Biochemist: Let's start with the two sequences. The target is a DUF115 domain-containing protein from unclassified Candidatus Poseidoniales, possibly one domain of it.
Target: MAGLIRRMVLRPTEVAILGAAVEADEVLRVLERPALLVAADGSAGVLSTLPDSTAERAWSRLACIVSDGDGGQGTIEAVKRGIPVFLHAHGDNFAEWASLLEIAAGSATPSPLVLTHQTPTTIPGMHNPGGFTDGDRAACVVRSMGVPNEAITMLGTRIDVVGRWSGVTDPDTKMQKLQWMDRVLRTLEINY
Starting binder, 64 residues: MKKKSKKGSKKEKALRNKVIKSLKELIKEQEESKKKTKDEEKKEAKKEFIKQLKIFLNYLKAQQ
Where on the target does the binder sit?

Structural biologist: Mostly against a greasy helical surface. The target's F94, W97, A98, L101 and A105 lie there, with the acidic E102 among them. Strand residues L87, A89, L113 and L115 add more nonpolar surface, and loops around A108 to P110 and I123 to M126 frame the site. The binder uses two helices. On helix 1, V19 and L26 face the target's helical surface, and Q30 hydrogen-bonds to the backbone of A105. On helix 2, F49, I55, F56 and Y59 supply most of the nonpolar contact.

Biochemist: How far can we trust the comparisons?

Structural biologist: The structures and the verdicts alike are a prediction model's reading of the interface; nothing here has been measured at the bench.

Biochemist: Then take K46A + Y59H, written K46→A + Y59→H, both on binder helix 2. Is binding to the target preserved in this variant?

Structural biologist: No, it's predicted to be reduced. In the starting design, K46 only grazes the target's S107, A108 and P110, while Y59 lies against A89, I123 and M126. With both replacements, the model no longer places the binder reliably, so there are no new contacts to read. Histidine is smaller and more polar than tyrosine, which may suit that nonpolar patch less well, but the pair can't say which replacement does the harm. The starting design remains the working design.

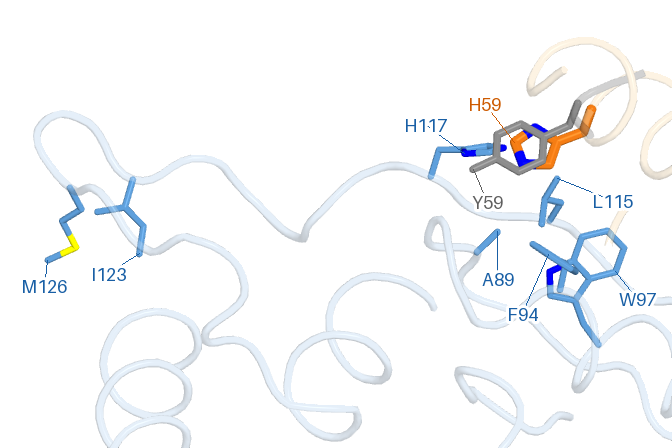
Y59→H on the binder, old side chain gray and new one orange, near the target's A89, I123 and M126 in blue. The close-ups each come from a single predicted structure, whose polar contacts are dashed; the description keeps to bonds found in a majority of the models.

Biochemist: Take K46→A alone, then. Better binder, worse binder, or equivalent?

Structural biologist: Worse binder, by prediction. So this replacement is enough to cost something by itself, and the share owed to Y59→H in the pair stays unknown. K46 has only light contact with S107, A108 and P110 to lose, and the variant again has no dependable placement. Alanine gives up both the long chain and the positive charge, and the loss of reach toward that loop is a plausible reason. K46 stays.

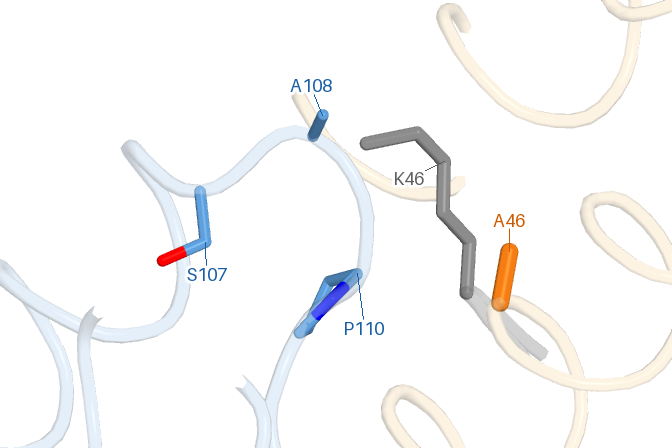
K46→A on the binder, beside the target's S107, A108 and P110.

Biochemist: Now Q52→N, also on helix 2. Any binding penalty?

Structural biologist: None; it's a predicted bonus. Q52 rests against the target's L113. N52 keeps that contact and adds a side-chain hydrogen bond to the backbone of L113. Asparagine has the same amide group on a shorter chain, and that length probably suits this spot better. The replacement is carried forward, so the working design now has N52.

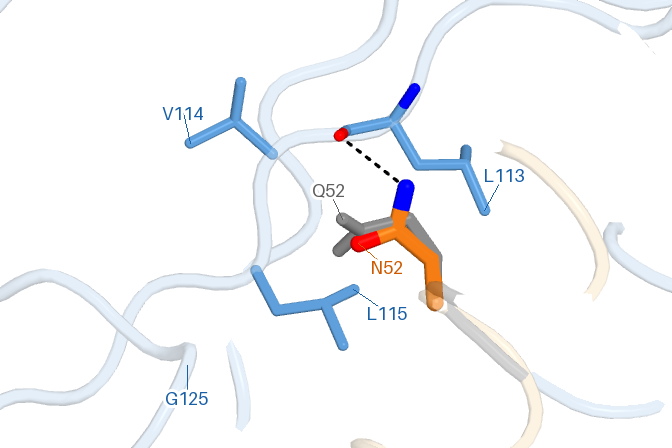
Q52→N on the binder, facing the target's L113, with V114, L115 and G125 nearby.

Biochemist: Consider K3→Q, in the loop at the binder's start. Claim: this variant and the working design bind the target about equally. True or false?

Structural biologist: True, about equally, as far as the model can tell. K3 has no lasting contact with the target, and neither does Q3. K46 picks up a contact with the target's A108, without a visible change in the verdict. Swapping a charged side chain for a neutral one probably matters little this far from the interface. K3 is kept.

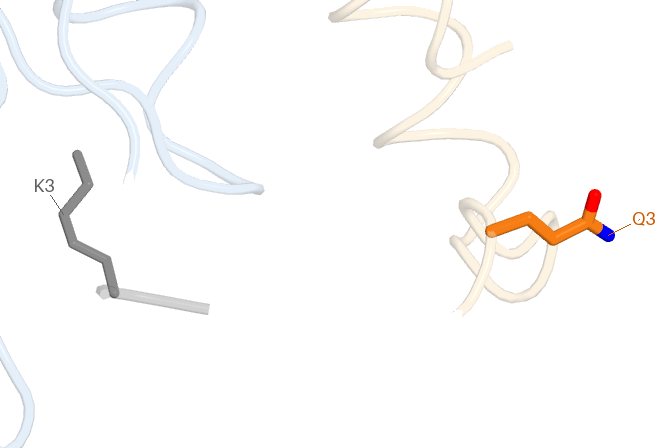
K3→Q on the binder, with the old binder laid onto the new pose and no target residue close enough to be drawn.

Biochemist: Next, N52→D + Y59→H on helix 2. What is the net effect on binding when the working design is altered this way?

Structural biologist: A net loss in predicted binding. Before the change, N52 hydrogen-bonds to the backbone of L113, and Y59 covers A89, I123 and M126. Afterward the model finds no trustworthy arrangement. Aspartate brings a negative charge and lacks asparagine's amide, while histidine is smaller and more polar than tyrosine. Either change could contribute, and this variant doesn't separate them. Both original residues stay.

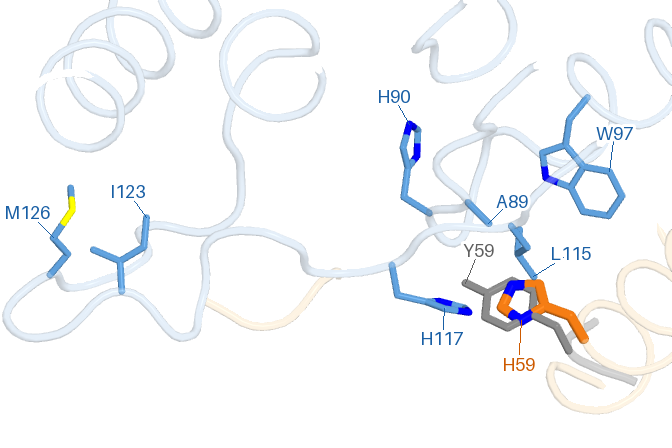
Y59→H on the binder, near the target's A89, H90, I123 and M126.

Biochemist: On helix 1, Q30→A. Classify its effect on interface affinity: enhancing, neutral, or detrimental?

Structural biologist: Detrimental, and the predicted loss is large. Q30 lies against the target's A105 and hydrogen-bonds to its backbone. Alanine's small side chain can do neither job to the same extent: it can't form that bond and it covers less surface. That fits the result, although the variant's own pose is too uncertain to show what replaces the contact. Q30 stays.

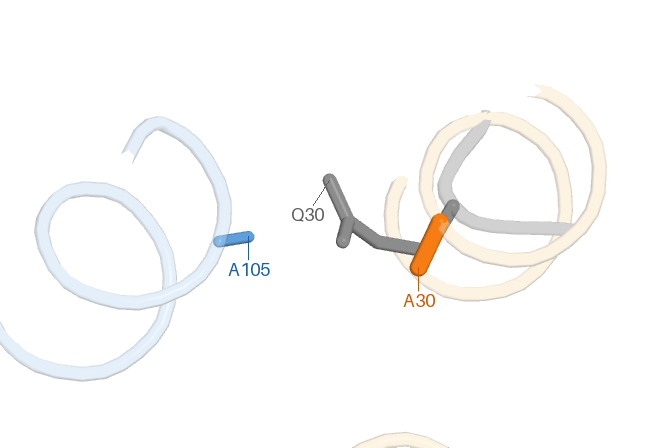
Q30→A on the binder, beside the target's A105.

Biochemist: What about E12→K + Y59→M, one on each helix? Is binding to the target preserved?

Structural biologist: No, it's expected to be reduced. E12 has no steady contact with the target in the working design, whereas Y59 touches A89, I123 and M126. Methionine is nonpolar but has no aromatic ring, so losing tyrosine's ring may matter. Still, E12→K reverses a charge at the same time, and the model gives no reliable pose to help divide the blame. Neither replacement is kept.

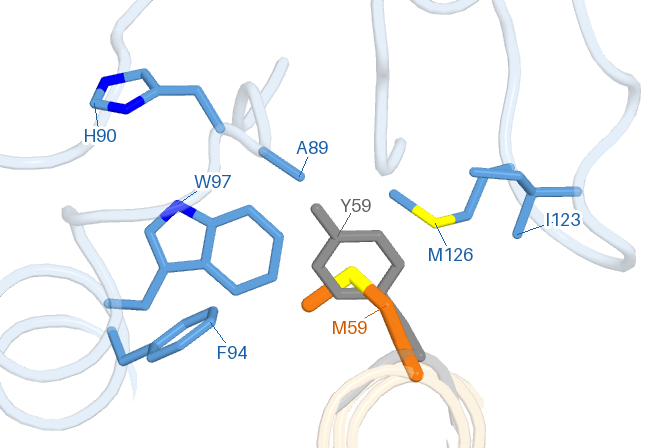
Y59→M on the binder, near the target's A89, H90, I123 and M126.

Biochemist: F56→L, on helix 2. Evaluate it: better binder, worse binder, or equivalent?

Structural biologist: Better binder, and by a large predicted margin. F56 lies against the target's W97 and L101. L56 keeps W97 and exchanges L101 for L115. Over on helix 1, E12 and L15 now reach F94, and L23 reaches W97, while A45 loses its contact with T109. A smaller nonpolar side chain may let the two helices settle closer to the target, though that is an inference from the wider set of contacts. L56 joins N52 in the working design.

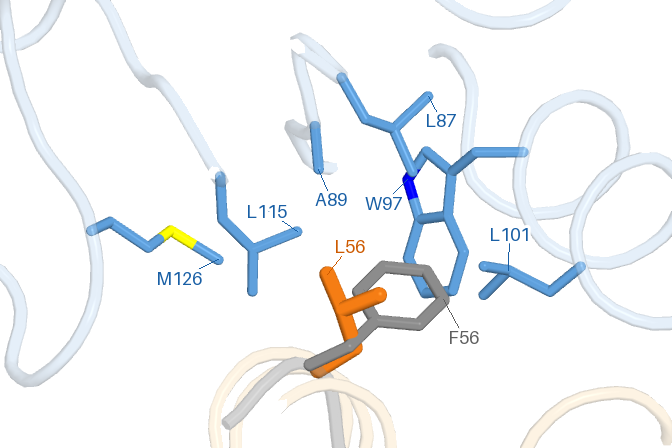
F56→L on the binder, among the target's W97, L101 and L115.

Biochemist: F49→Y, on the same helix. Any binding penalty?

Structural biologist: Yes, a penalty, and a large one by prediction. F49 is surrounded by the target's L101, A104, A105, P110 and L113, nearly all nonpolar surface. Tyrosine keeps the ring but adds a polar hydroxyl, which probably has no comfortable place there. The model can't settle on a pose for the variant, so that remains a suggestion. F49 stays.

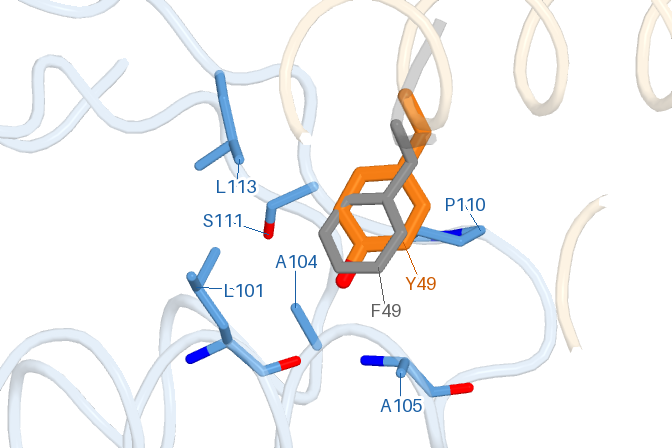
F49→Y on the binder, surrounded by the target's L101, A104, A105, P110 and L113.

Biochemist: I55→Q, again on helix 2. Claim: this variant and the working design bind the target about equally. True or false?

Structural biologist: False; the variant is predicted to bind far worse. I55 sits against the target's L115 and G125. Glutamine puts a polar amide where a nonpolar side chain had been, a poor match for L115. No convincing pose emerges to show where the new side chain goes. I55 stays.

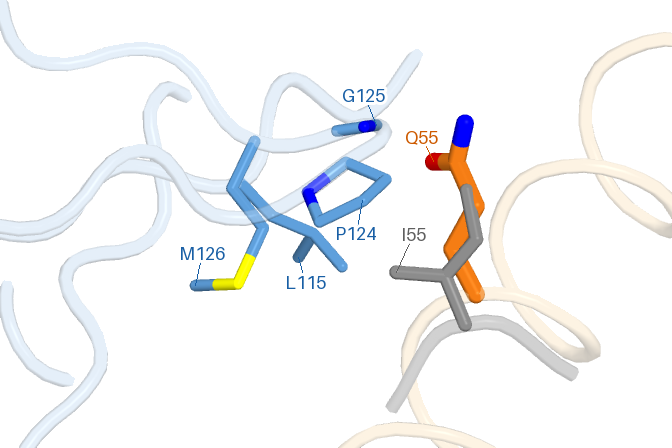
I55→Q on the binder, near the target's L115, P124, G125 and M126.

Biochemist: Back to position 52, with N52→L. What is the net effect on binding?

Structural biologist: A net loss, and a large one in the model's view. N52 touches L113 and L115 and hydrogen-bonds to the backbone of L113. Leucine is nonpolar, like those neighbors, but its side chain can't hydrogen-bond. Losing that bond is the likeliest reason, even though the variant has no firm pose to confirm it. N52 stays.

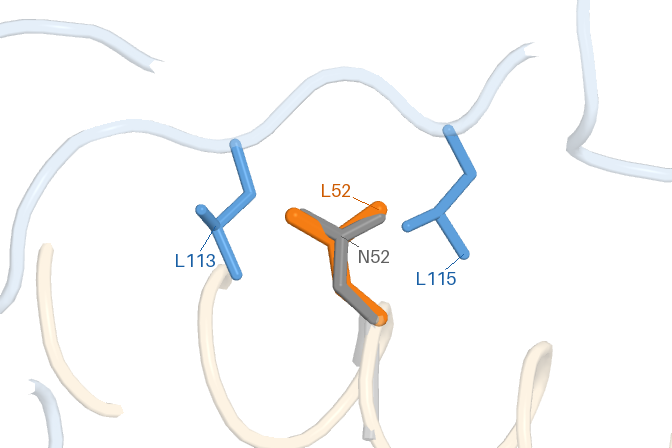
N52→L on the binder, facing the target's L113 and L115.

Biochemist: K4→Y + K42→Q, the first in the starting loop and the second on helix 2. Enhancing, neutral, or detrimental?

Structural biologist: Enhancing, according to the prediction. Position 4 has no steady contact with the target before or after. K42 only brushes A108 and T109, while Q42 makes a firmer contact with A108. Nearby, A45 regains T109 and K46 reaches P110. On helix 1, V19 gains W97, and E12 loses F94. An uncharged side chain may suit the loop by A108 better than lysine, but the two replacements come together, so neither can be credited alone. Both are carried forward.

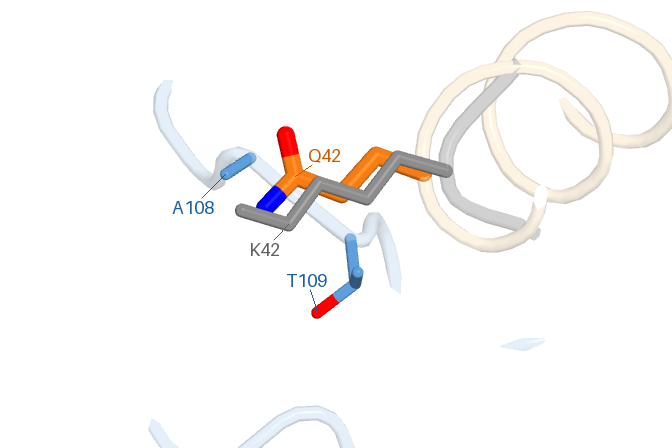
K42→Q on the binder, beside the target's A108 and T109.

Biochemist: R16→F, on helix 1. Is binding to the target preserved?

Structural biologist: No, it's predicted to be reduced. R16 lies against the target's F94, and F16 does too. Two aromatic rings together might sound attractive, yet the verdict drops, and the contacts don't explain why. R16 stays.

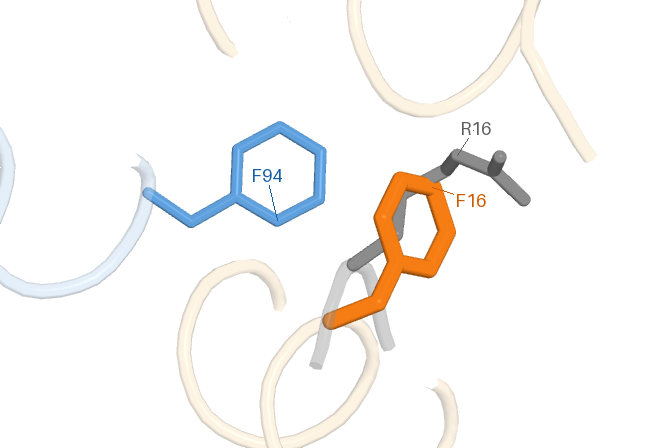
R16→F on the binder, beside the target's F94.

Biochemist: S22→R, also on helix 1. Better binder, worse binder, or equivalent?

Structural biologist: Better binder, by prediction. S22 hydrogen-bonds to the target's E102. R22 lies against E102 and forms a salt bridge with it, so a positive side chain meets a negative one, the likely source of the gain. E12 also regains F94 and Y59 regains A89, while L26 gives up L101. R22 enters the working design.

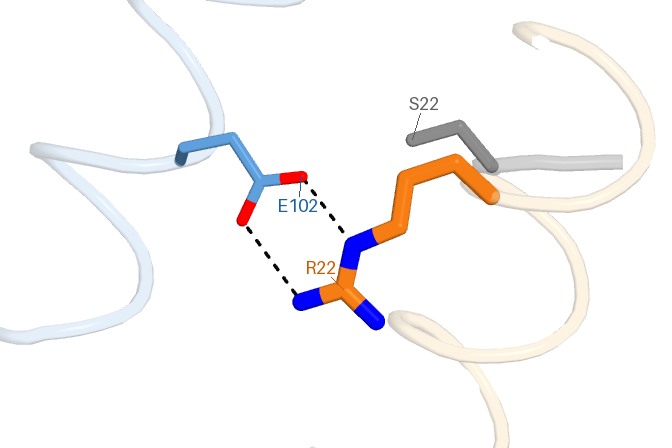
S22→R on the binder, facing the target's E102.

Biochemist: And Q30→F, on helix 1? Any binding penalty?

Structural biologist: None, and no bonus either, in the model's estimate. Q30 touches A105 and hydrogen-bonds to its backbone. F30 can't make that bond with its side chain, but it still covers A105 and adds P110. That extra nonpolar contact may offset the lost bond. Elsewhere, Y59 trades A89 for H90 and a hydrogen bond to the backbone of G91, K46 trades P110 for A108, and L26 loses E102. With no predicted advantage, Q30 is kept.

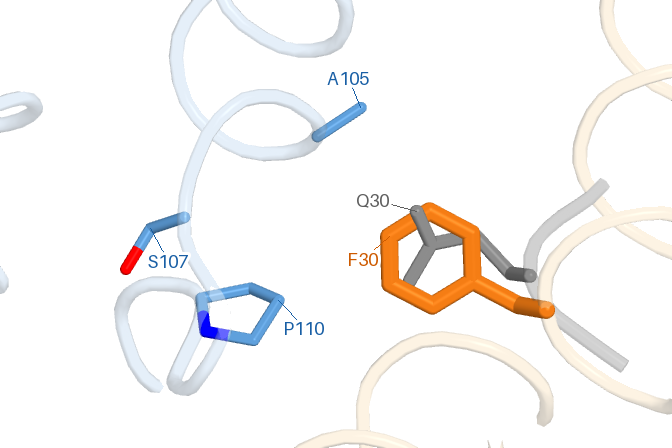
Q30→F on the binder, near the target's A105, S107 and P110.

Biochemist: Which design stands as the overall best?

Structural biologist: The one carrying K4→Y, S22→R, K42→Q, Q52→N and F56→L. It is predicted to bind far better than the starting design, with a confidently modelled interface.
Final binder: MKKYSKKGSKKEKALRNKVIKRLKELIKEQEESKKKTKDEEQKEAKKEFIKNLKILLNYLKAQQ

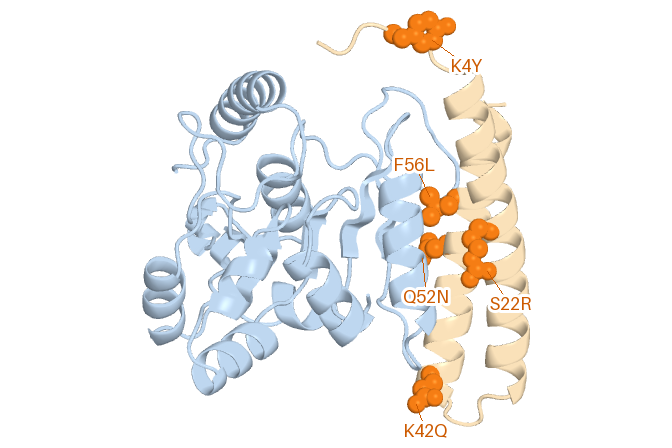
The whole final complex, target in pale blue and binder in pale orange, with the side chains that differ from the start shown as orange spheres.

Biochemist: So what does this target want from a binder?

Structural biologist: The predictions favor a nonpolar core on helix 2. Position 49 favors phenylalanine over tyrosine against L101, A104, A105, P110 and L113. Position 55 favors isoleucine over glutamine by L115 and G125, and position 56 favors leucine over phenylalanine by W97 and L115.

Polar side chains earn their place where they have a partner. At 52, asparagine does better than glutamine and far better than leucine, consistent with its bond to the backbone of L113; aspartate is tested only alongside Y59→H, so its own effect is open. At 30, glutamine and phenylalanine come out level while alanine falls far behind, so that spot seems to need a side chain that covers A105, by either route. At 22, arginine pairs with E102 and outdoes serine.

Biochemist: And what should a designer avoid?

Structural biologist: Trimming K46 to alanine, putting phenylalanine at R16, and placing polar groups against the nonpolar core. Keeping Y59 is the cautious choice, since histidine and methionine there appear only in losing pairs. The gain from K4→Y + K42→Q is likewise shared, though only position 42 touches the target. Whether any of these designs really binds remains unknown.